Biochemist: The target is the IS66 family insertion sequence element accessory protein TnpB from Verrucomicrobium: MLSFSGSLKVFIALQSCDMRAGVGTLQGMVSAQLQDDPRSGSLFVFSNRRHSVLKILYWDGSGWWLLAKRLEQGTFSWPAVADPAQTKLALAPQALAMLTDGIDLRGAKMRPWYERETG

The starting binder is a nanobody, numbered sequentially along its chain: QVQLQESGGGLVQPGGSLRLSCAASGSSISNSIVGWYRQAPGKQREPVAISRVGGRTEYAEPVKGRFTISRDNAQNKVYLQMNSLKPEDTAVYYCWLLNLPQLSLSWGQGTQVTVSS

Predicted complex (target, then binder):
Amino acid sequence: MLSFSGSLKVFIALQSCDMRAGVGTLQGMVSAQLQDDPRSGSLFVFSNRRHSVLKILYWDGSGWWLLAKRLEQGTFSWPAVADPAQTKLALAPQALAMLTDGIDLRGAKMRPWYERETG
Amino acid sequence: QVQLQESGGGLVQPGGSLRLSCAASGSSISNSIVGWYRQAPGKQREPVAISRVGGRTEYAEPVKGRFTISRDNAQNKVYLQMNSLKPEDTAVYYCWLLNLPQLSLSWGQGTQVTVSS
């Protein structure tokens, strides 16, 4: 079982990619770099080096979605980790919404999604 | 801004059925991933069901075969049909929606389901 059924999983790619990348290239990155299943139904989130554009790759069971957002001003606050071997970061869905609005996940409300609350 | 309103909860005997409804306003559900979570008192919130764009559905193991998620895009509603209910299904049930074009996530206020003889 590669994913928890009934749950939306979101993964952010920590390495940048060329924003001309299409579905085929991004599928390859999920498999090869993130070591994950691009057809799992998880949302895989990518950005360029400057973090001015993001793309989300999503398999819906019958087809591929590729969503793109370019900020008119500013950059996305992309998470960074010290471990160069880490290639992805799991996000709660509400953290994705904050990221796509340009909210700094480290400075704003990183704790709610990182420190899961029981009950 | 998307708003979600759950309804259909209540008290039901073991073995009974309930149909939860979640009415969305402010955005179309047709381009959204939608789902249900539940939370019993003193327990971790857990996923129940998800309906992906394109019609694929997934269920948590405890509810497979008993619960069915569906949507009515024309009425902008999401449903959870719950059959063969057990006391372990007692929880507050929350619907949620991720609108893909806007990348916005919304949660409902929850509806109580109680399964007791």

Structural biologist: All structures and binding effects here come from a prediction model, not from laboratory measurement.

Biochemist: The first mutant combines p.Arg56His in the binder's CDR2 with p.Leu98Lys and p.Leu100Tyr in CDR3. How does that alter the interaction?

Structural biologist: It is predicted to weaken it. Originally, Arg56 hydrogen-bonds to the backbone of target Arg39 and Ser40, Leu98 grazes target Leu8 and Leu43, and Leu100 rests against target Tyr58, Trp65 and Leu67. The mutant cannot be placed reliably, and no single change can be blamed.

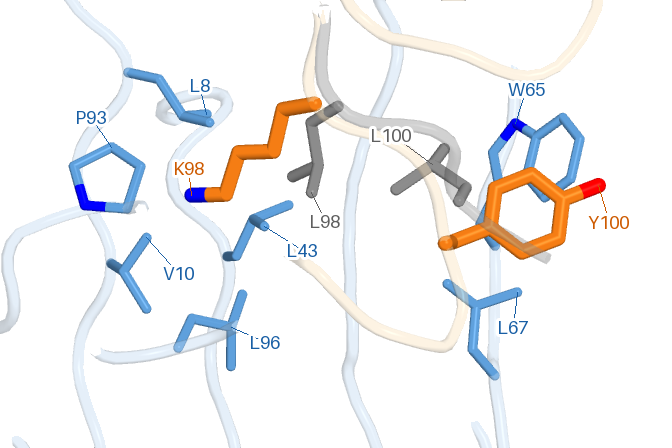
Changes p.Leu100Tyr and p.Leu98Lys are overlaid on the earlier pose near target Leu8, Leu43, Trp65 and Leu67, with old side chains gray, new ones orange and target residues blue. Dashes in these pictures mark polar contacts in a single prediction; only those that persist from model to model count as bonds in the text.

Biochemist: Is the p.Leu100Glu mutant a poorer binder than the starting design?

Structural biologist: Yes, it is predicted to be poorer, with no dependable pose. The greasy patch of target Tyr58, Trp65 and Leu67 probably cannot compensate for burying a charge.

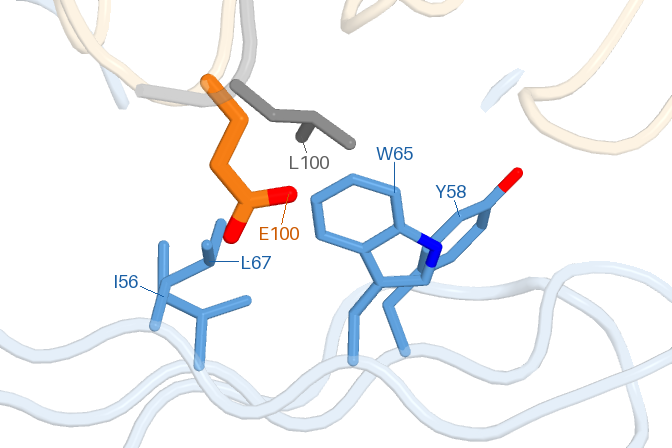
Change p.Leu100Glu is overlaid on the earlier pose beside target Tyr58, Trp65 and Leu67.

Biochemist: Does p.Arg52His, in CDR2, compromise binding?

Structural biologist: No, it is a large predicted improvement, and we keep it. Arginine lies against target Gly41 and Tyr58, hydrogen-bonding to the Gly41 backbone. Histidine still touches both, bonds to Tyr58 instead and adds contact with target Asp60. A compact polar ring seems to fit better.

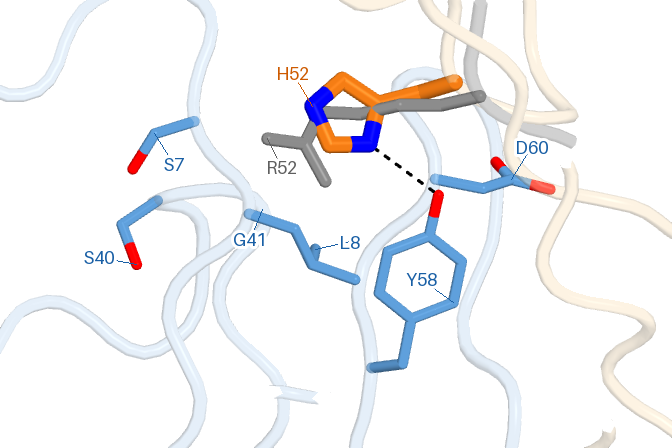
Change p.Arg52His is shown with target Gly41, Tyr58 and Asp60.

Biochemist: Does p.Arg56Gln damage binding relative to this new best design?

Structural biologist: It doesn't; predicted binding is stable. A hydrogen bond to the backbone of target Ser40 gives way to contact with target Gly61, apparently an even trade. Arg56 stays.

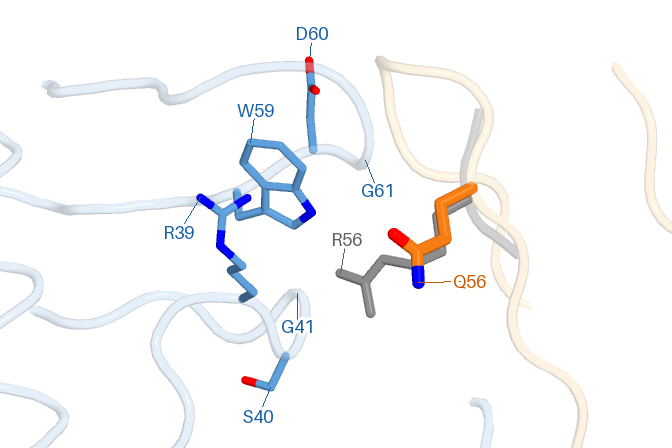
Change p.Arg56Gln is shown with target Ser40 and Gly61.

Biochemist: Is binding diminished with p.Gly54Ser, also in CDR2?

Structural biologist: No, the model has it enhanced, so serine is carried forward. Glycine makes a backbone-to-backbone hydrogen bond with target Asp60. Serine also bonds to that backbone while nestling against Asp60 and Gly61, and binder Arg56 gains contact with Gly61. The closer fit to this target loop may explain the gain.

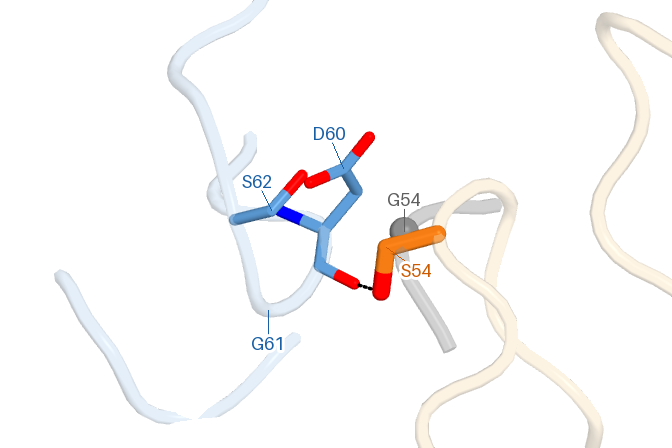
Change p.Gly54Ser is shown with target Asp60, Gly61 and Ser62.

Biochemist: How does p.His52Ile alter the interaction?

Structural biologist: The predicted interaction is greatly diminished, and the binder finds no convincing placement. Isoleucine cannot make histidine's hydrogen bond to target Tyr58, and its branched shape may sit badly by target Gly41 and Asp60.

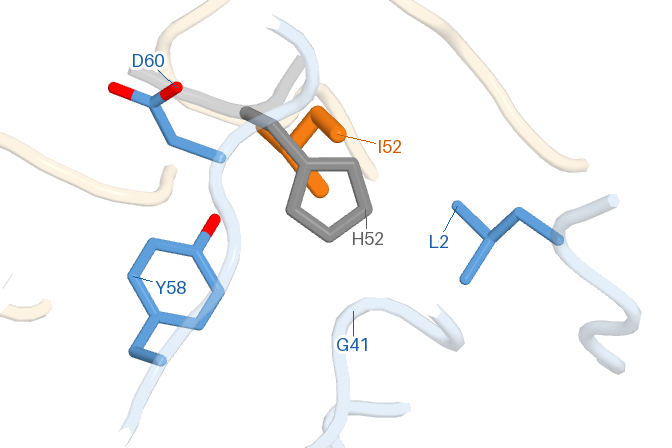
Change p.His52Ile is shown with target Gly41, Tyr58 and Asp60.

Biochemist: Take p.Ser54Lys and p.Glu58Leu in CDR2 with p.Trp96Ile in CDR3. Is that a poorer binder than the best design so far?

Structural biologist: Yes, far poorer in the prediction. Lys54 touches target Asp60 and Ser62 but loses serine's hydrogen bond. Leu58 meets target Gly6, which glutamate only brushes. Ile96 makes no lasting contact, whereas tryptophan leans on target Leu8 and Trp113. The losses at 54 and 96 are both plausible causes, but neither is isolated.

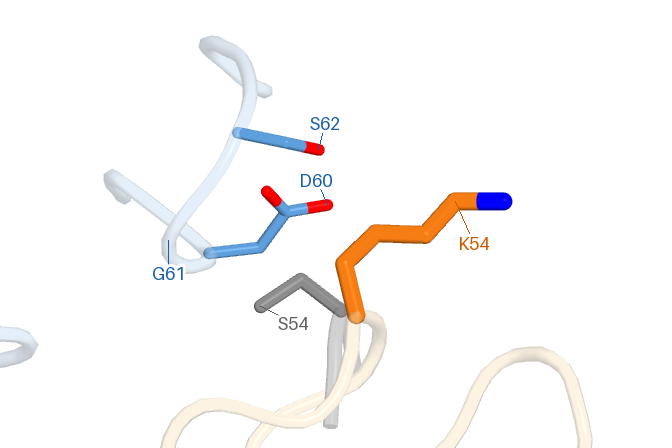
Change p.Ser54Lys is shown with target Asp60, Gly61 and Ser62.

Biochemist: Does p.Leu103Gln, in CDR3, compromise binding?

Structural biologist: Yes, severely, according to the model. Leucine contacts target Ile56 and Thr100; glutamine retains only Ile56. A polar amide is probably a poor match for this largely nonpolar surface.

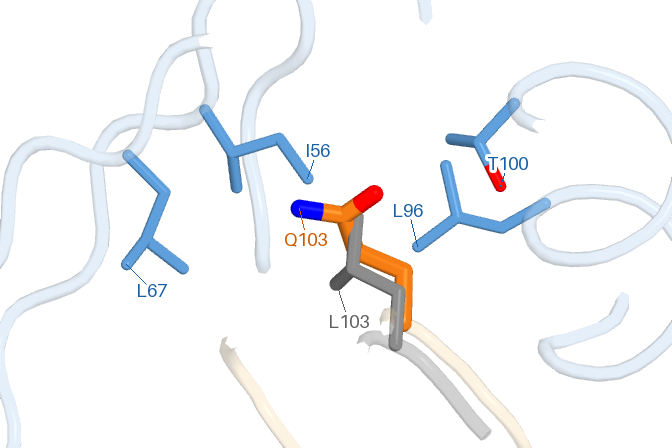
Change p.Leu103Gln is shown with target Ile56, Leu67, Leu96 and Thr100.

Biochemist: Does p.Leu100Ile damage binding?

Structural biologist: It doesn't; computed binding holds steady. Isoleucine covers the same target Tyr58, Trp65 and Leu67, suggesting that this patch accepts different hydrophobic shapes. Leucine stays.

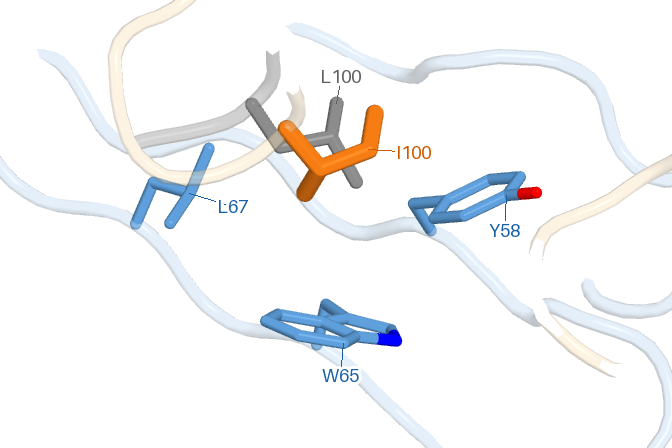
Change p.Leu100Ile is shown with target Tyr58, Trp65 and Leu67.

Biochemist: Is binding diminished with p.Leu100Tyr alone?

Structural biologist: Yes, it is predicted to fall. Tyrosine keeps target Trp65 and Leu67 but loses Tyr58. In the binder's CDR1, Asn31 also parts from target Trp65, and Ile33 from target Leu8. The hydroxyl-tipped ring may be awkward to accommodate, shifting the binder.

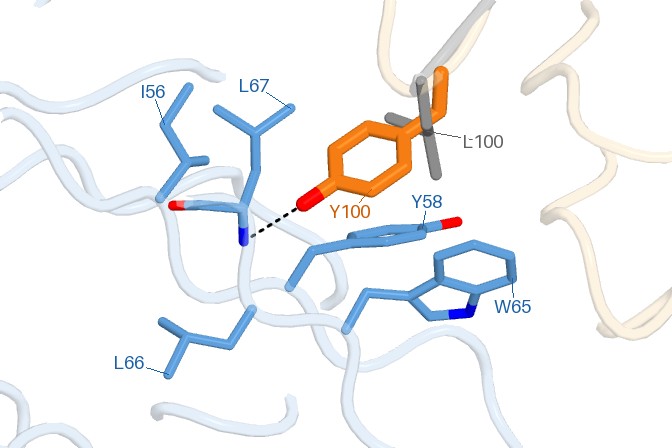
Change p.Leu100Tyr is shown with target Tyr58, Trp65 and Leu67.

Biochemist: What does p.Leu105Glu, in CDR3, do to the interaction?

Structural biologist: It leaves the predicted strength about the same. Leucine sits against target Pro93, Gln94 and Trp113, while glutamate only skims Pro93 and Gln94. That packing seems to contribute little, but the change brings no gain and is dropped.

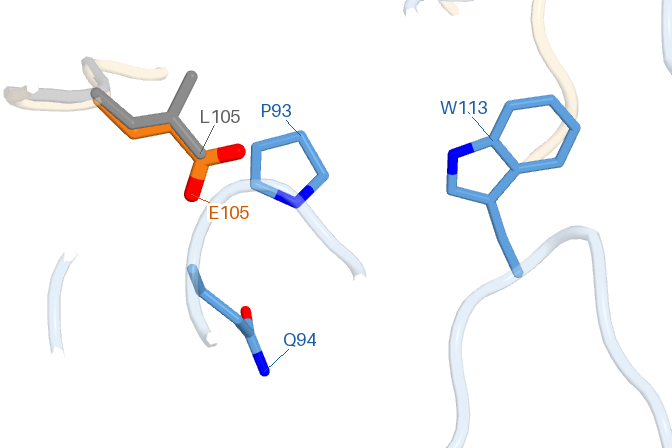
Change p.Leu105Glu is shown with target Pro93, Gln94 and Trp113.

Biochemist: Is a mutant with p.Val53Ile in CDR2, plus p.Leu100Phe and p.Leu105Tyr, a poorer binder?

Structural biologist: No, it is predicted to be better, and becomes the best design so far. Ile53 keeps valine's contacts with target Asp60 and Trp65, and adds packing against target Tyr58 and a hydrogen bond to it from its own backbone. Phe100 holds target Tyr58, Trp65 and Leu67, hinting that tyrosine's trouble there is its hydroxyl. Tyr105 retains target Pro93 and Gln94 but not Trp113. The credit belongs to the changes as a group.

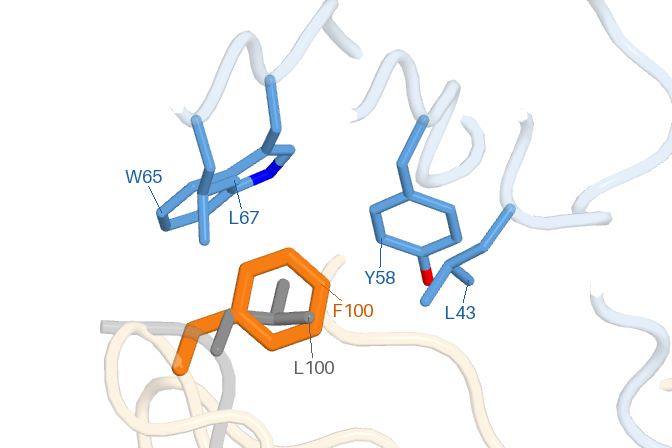
Change p.Leu100Phe is shown with target Leu43, Tyr58, Trp65 and Leu67.

Biochemist: Does p.Glu58Asp compromise binding relative to that design?

Structural biologist: No, it roughly matches it in the model. Glutamate hardly reaches target Gly6 and Ser40; the shorter aspartate settles against target Phe4 and Ser5. Those contacts bring no evident benefit, so Glu58 remains.

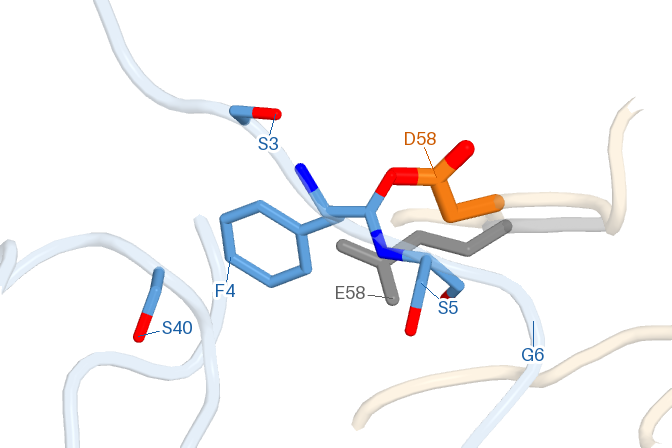
Change p.Glu58Asp is shown with target Phe4, Ser5, Gly6 and Ser40.

Biochemist: Does p.Ile53Ser damage binding?

Structural biologist: It does; predicted binding suffers. Serine hydrogen-bonds to target Asp60 but gives up the bond to target Tyr58 and the packing against Tyr58, Asp60 and Trp65. Nonpolar bulk beside those rings appears to be worth more than the new polar contact.

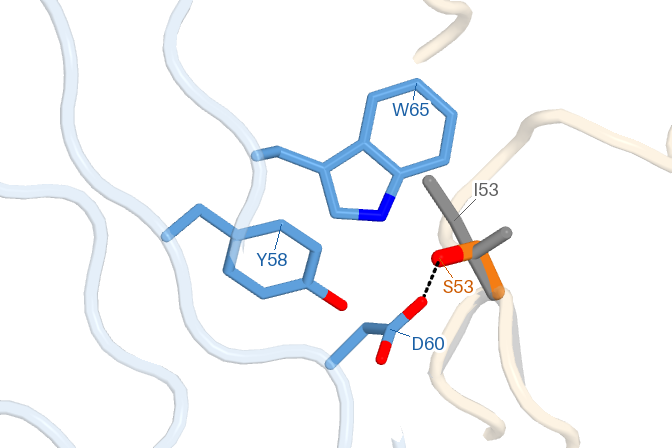
Change p.Ile53Ser is shown with target Tyr58, Asp60 and Trp65.

Biochemist: Is binding diminished with p.Tyr59Arg, in CDR2?

Structural biologist: No, it is expected to be about the same. Either side chain only grazes target Ser5 and Gly6, which probably explains the indifference. Tyr59 stays.

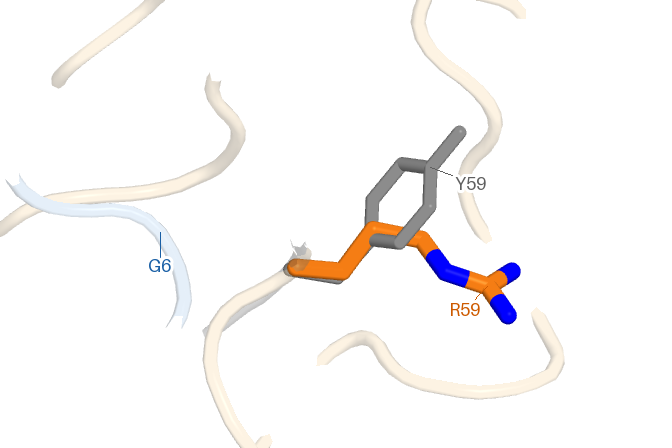
Change p.Tyr59Arg is shown with target Gly6.

Biochemist: How does p.Leu103Asp alter the interaction?

Structural biologist: The predicted interaction is much weaker. Leucine now lies against target Ile56, Leu67 and Leu96. Aspartate abandons them to touch and hydrogen-bond with target Thr100. As with glutamine, a polar group seems unable to replace hydrophobic packing here.

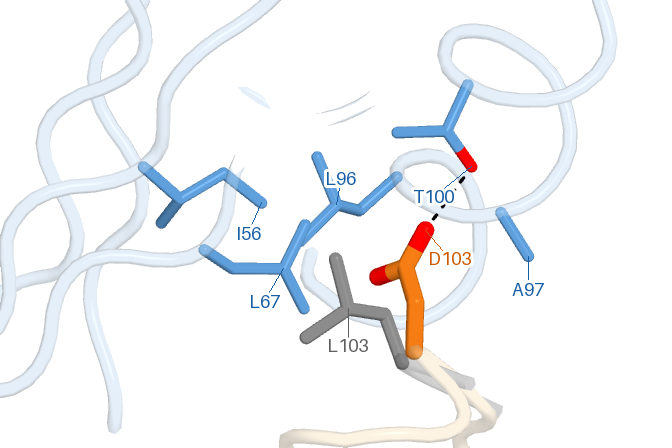
Change p.Leu103Asp is shown with target Ile56, Leu67, Leu96 and Thr100.

Biochemist: Which design is best overall?

Structural biologist: The one carrying p.Arg52His, p.Val53Ile, p.Gly54Ser, p.Leu100Phe and p.Leu105Tyr. It is predicted to bind far better than the start, with a confidently modelled interface: QVQLQESGGGLVQPGGSLRLSCAASGSSISNSIVGWYRQAPGKQREPVAISHISGRTEYAEPVKGRFTISRDNAQNKVYLQMNSLKPEDTAVYYCWLLNFPQLSYSWGQGTQVTVSS

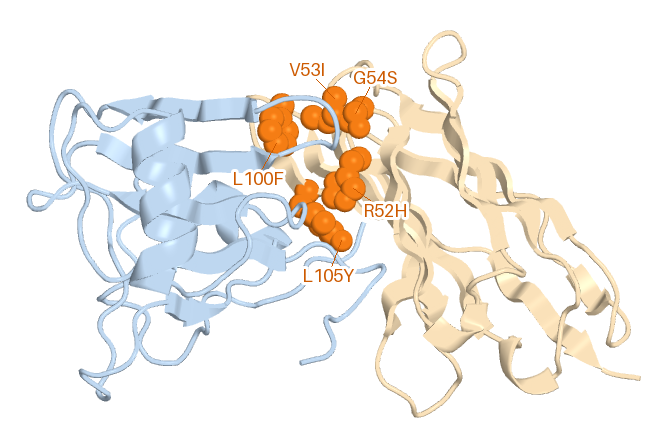
The whole final complex is shown with the target pale blue, the binder pale orange and side chains that differ from the start as orange spheres.

Biochemist: What does this target want from a binder?

Structural biologist: The predictions favor hydrophobic cover for the target's strand residues Ile56, Tyr58, Trp65 and Leu67. That means leucine at binder position 103, and leucine, isoleucine or, in the combination tested, phenylalanine at 100. In CDR2 they favor histidine at 52 bonding to target Tyr58, a nonpolar side chain such as isoleucine at 53, and a small serine at 54 against the target's Asp60 loop. Binder Trp96 on target Leu8 may matter too, though it is never changed alone.

Binder positions 56, 58, 59 and 105 tolerate the single changes tried. The predictions argue against glutamine or aspartate at 103, glutamate or tyrosine at 100, isoleucine at 52 and serine at 53. Above all, they disfavor trading hydrophobic packing at the core of the interface for a polar group, even one that gains a hydrogen bond.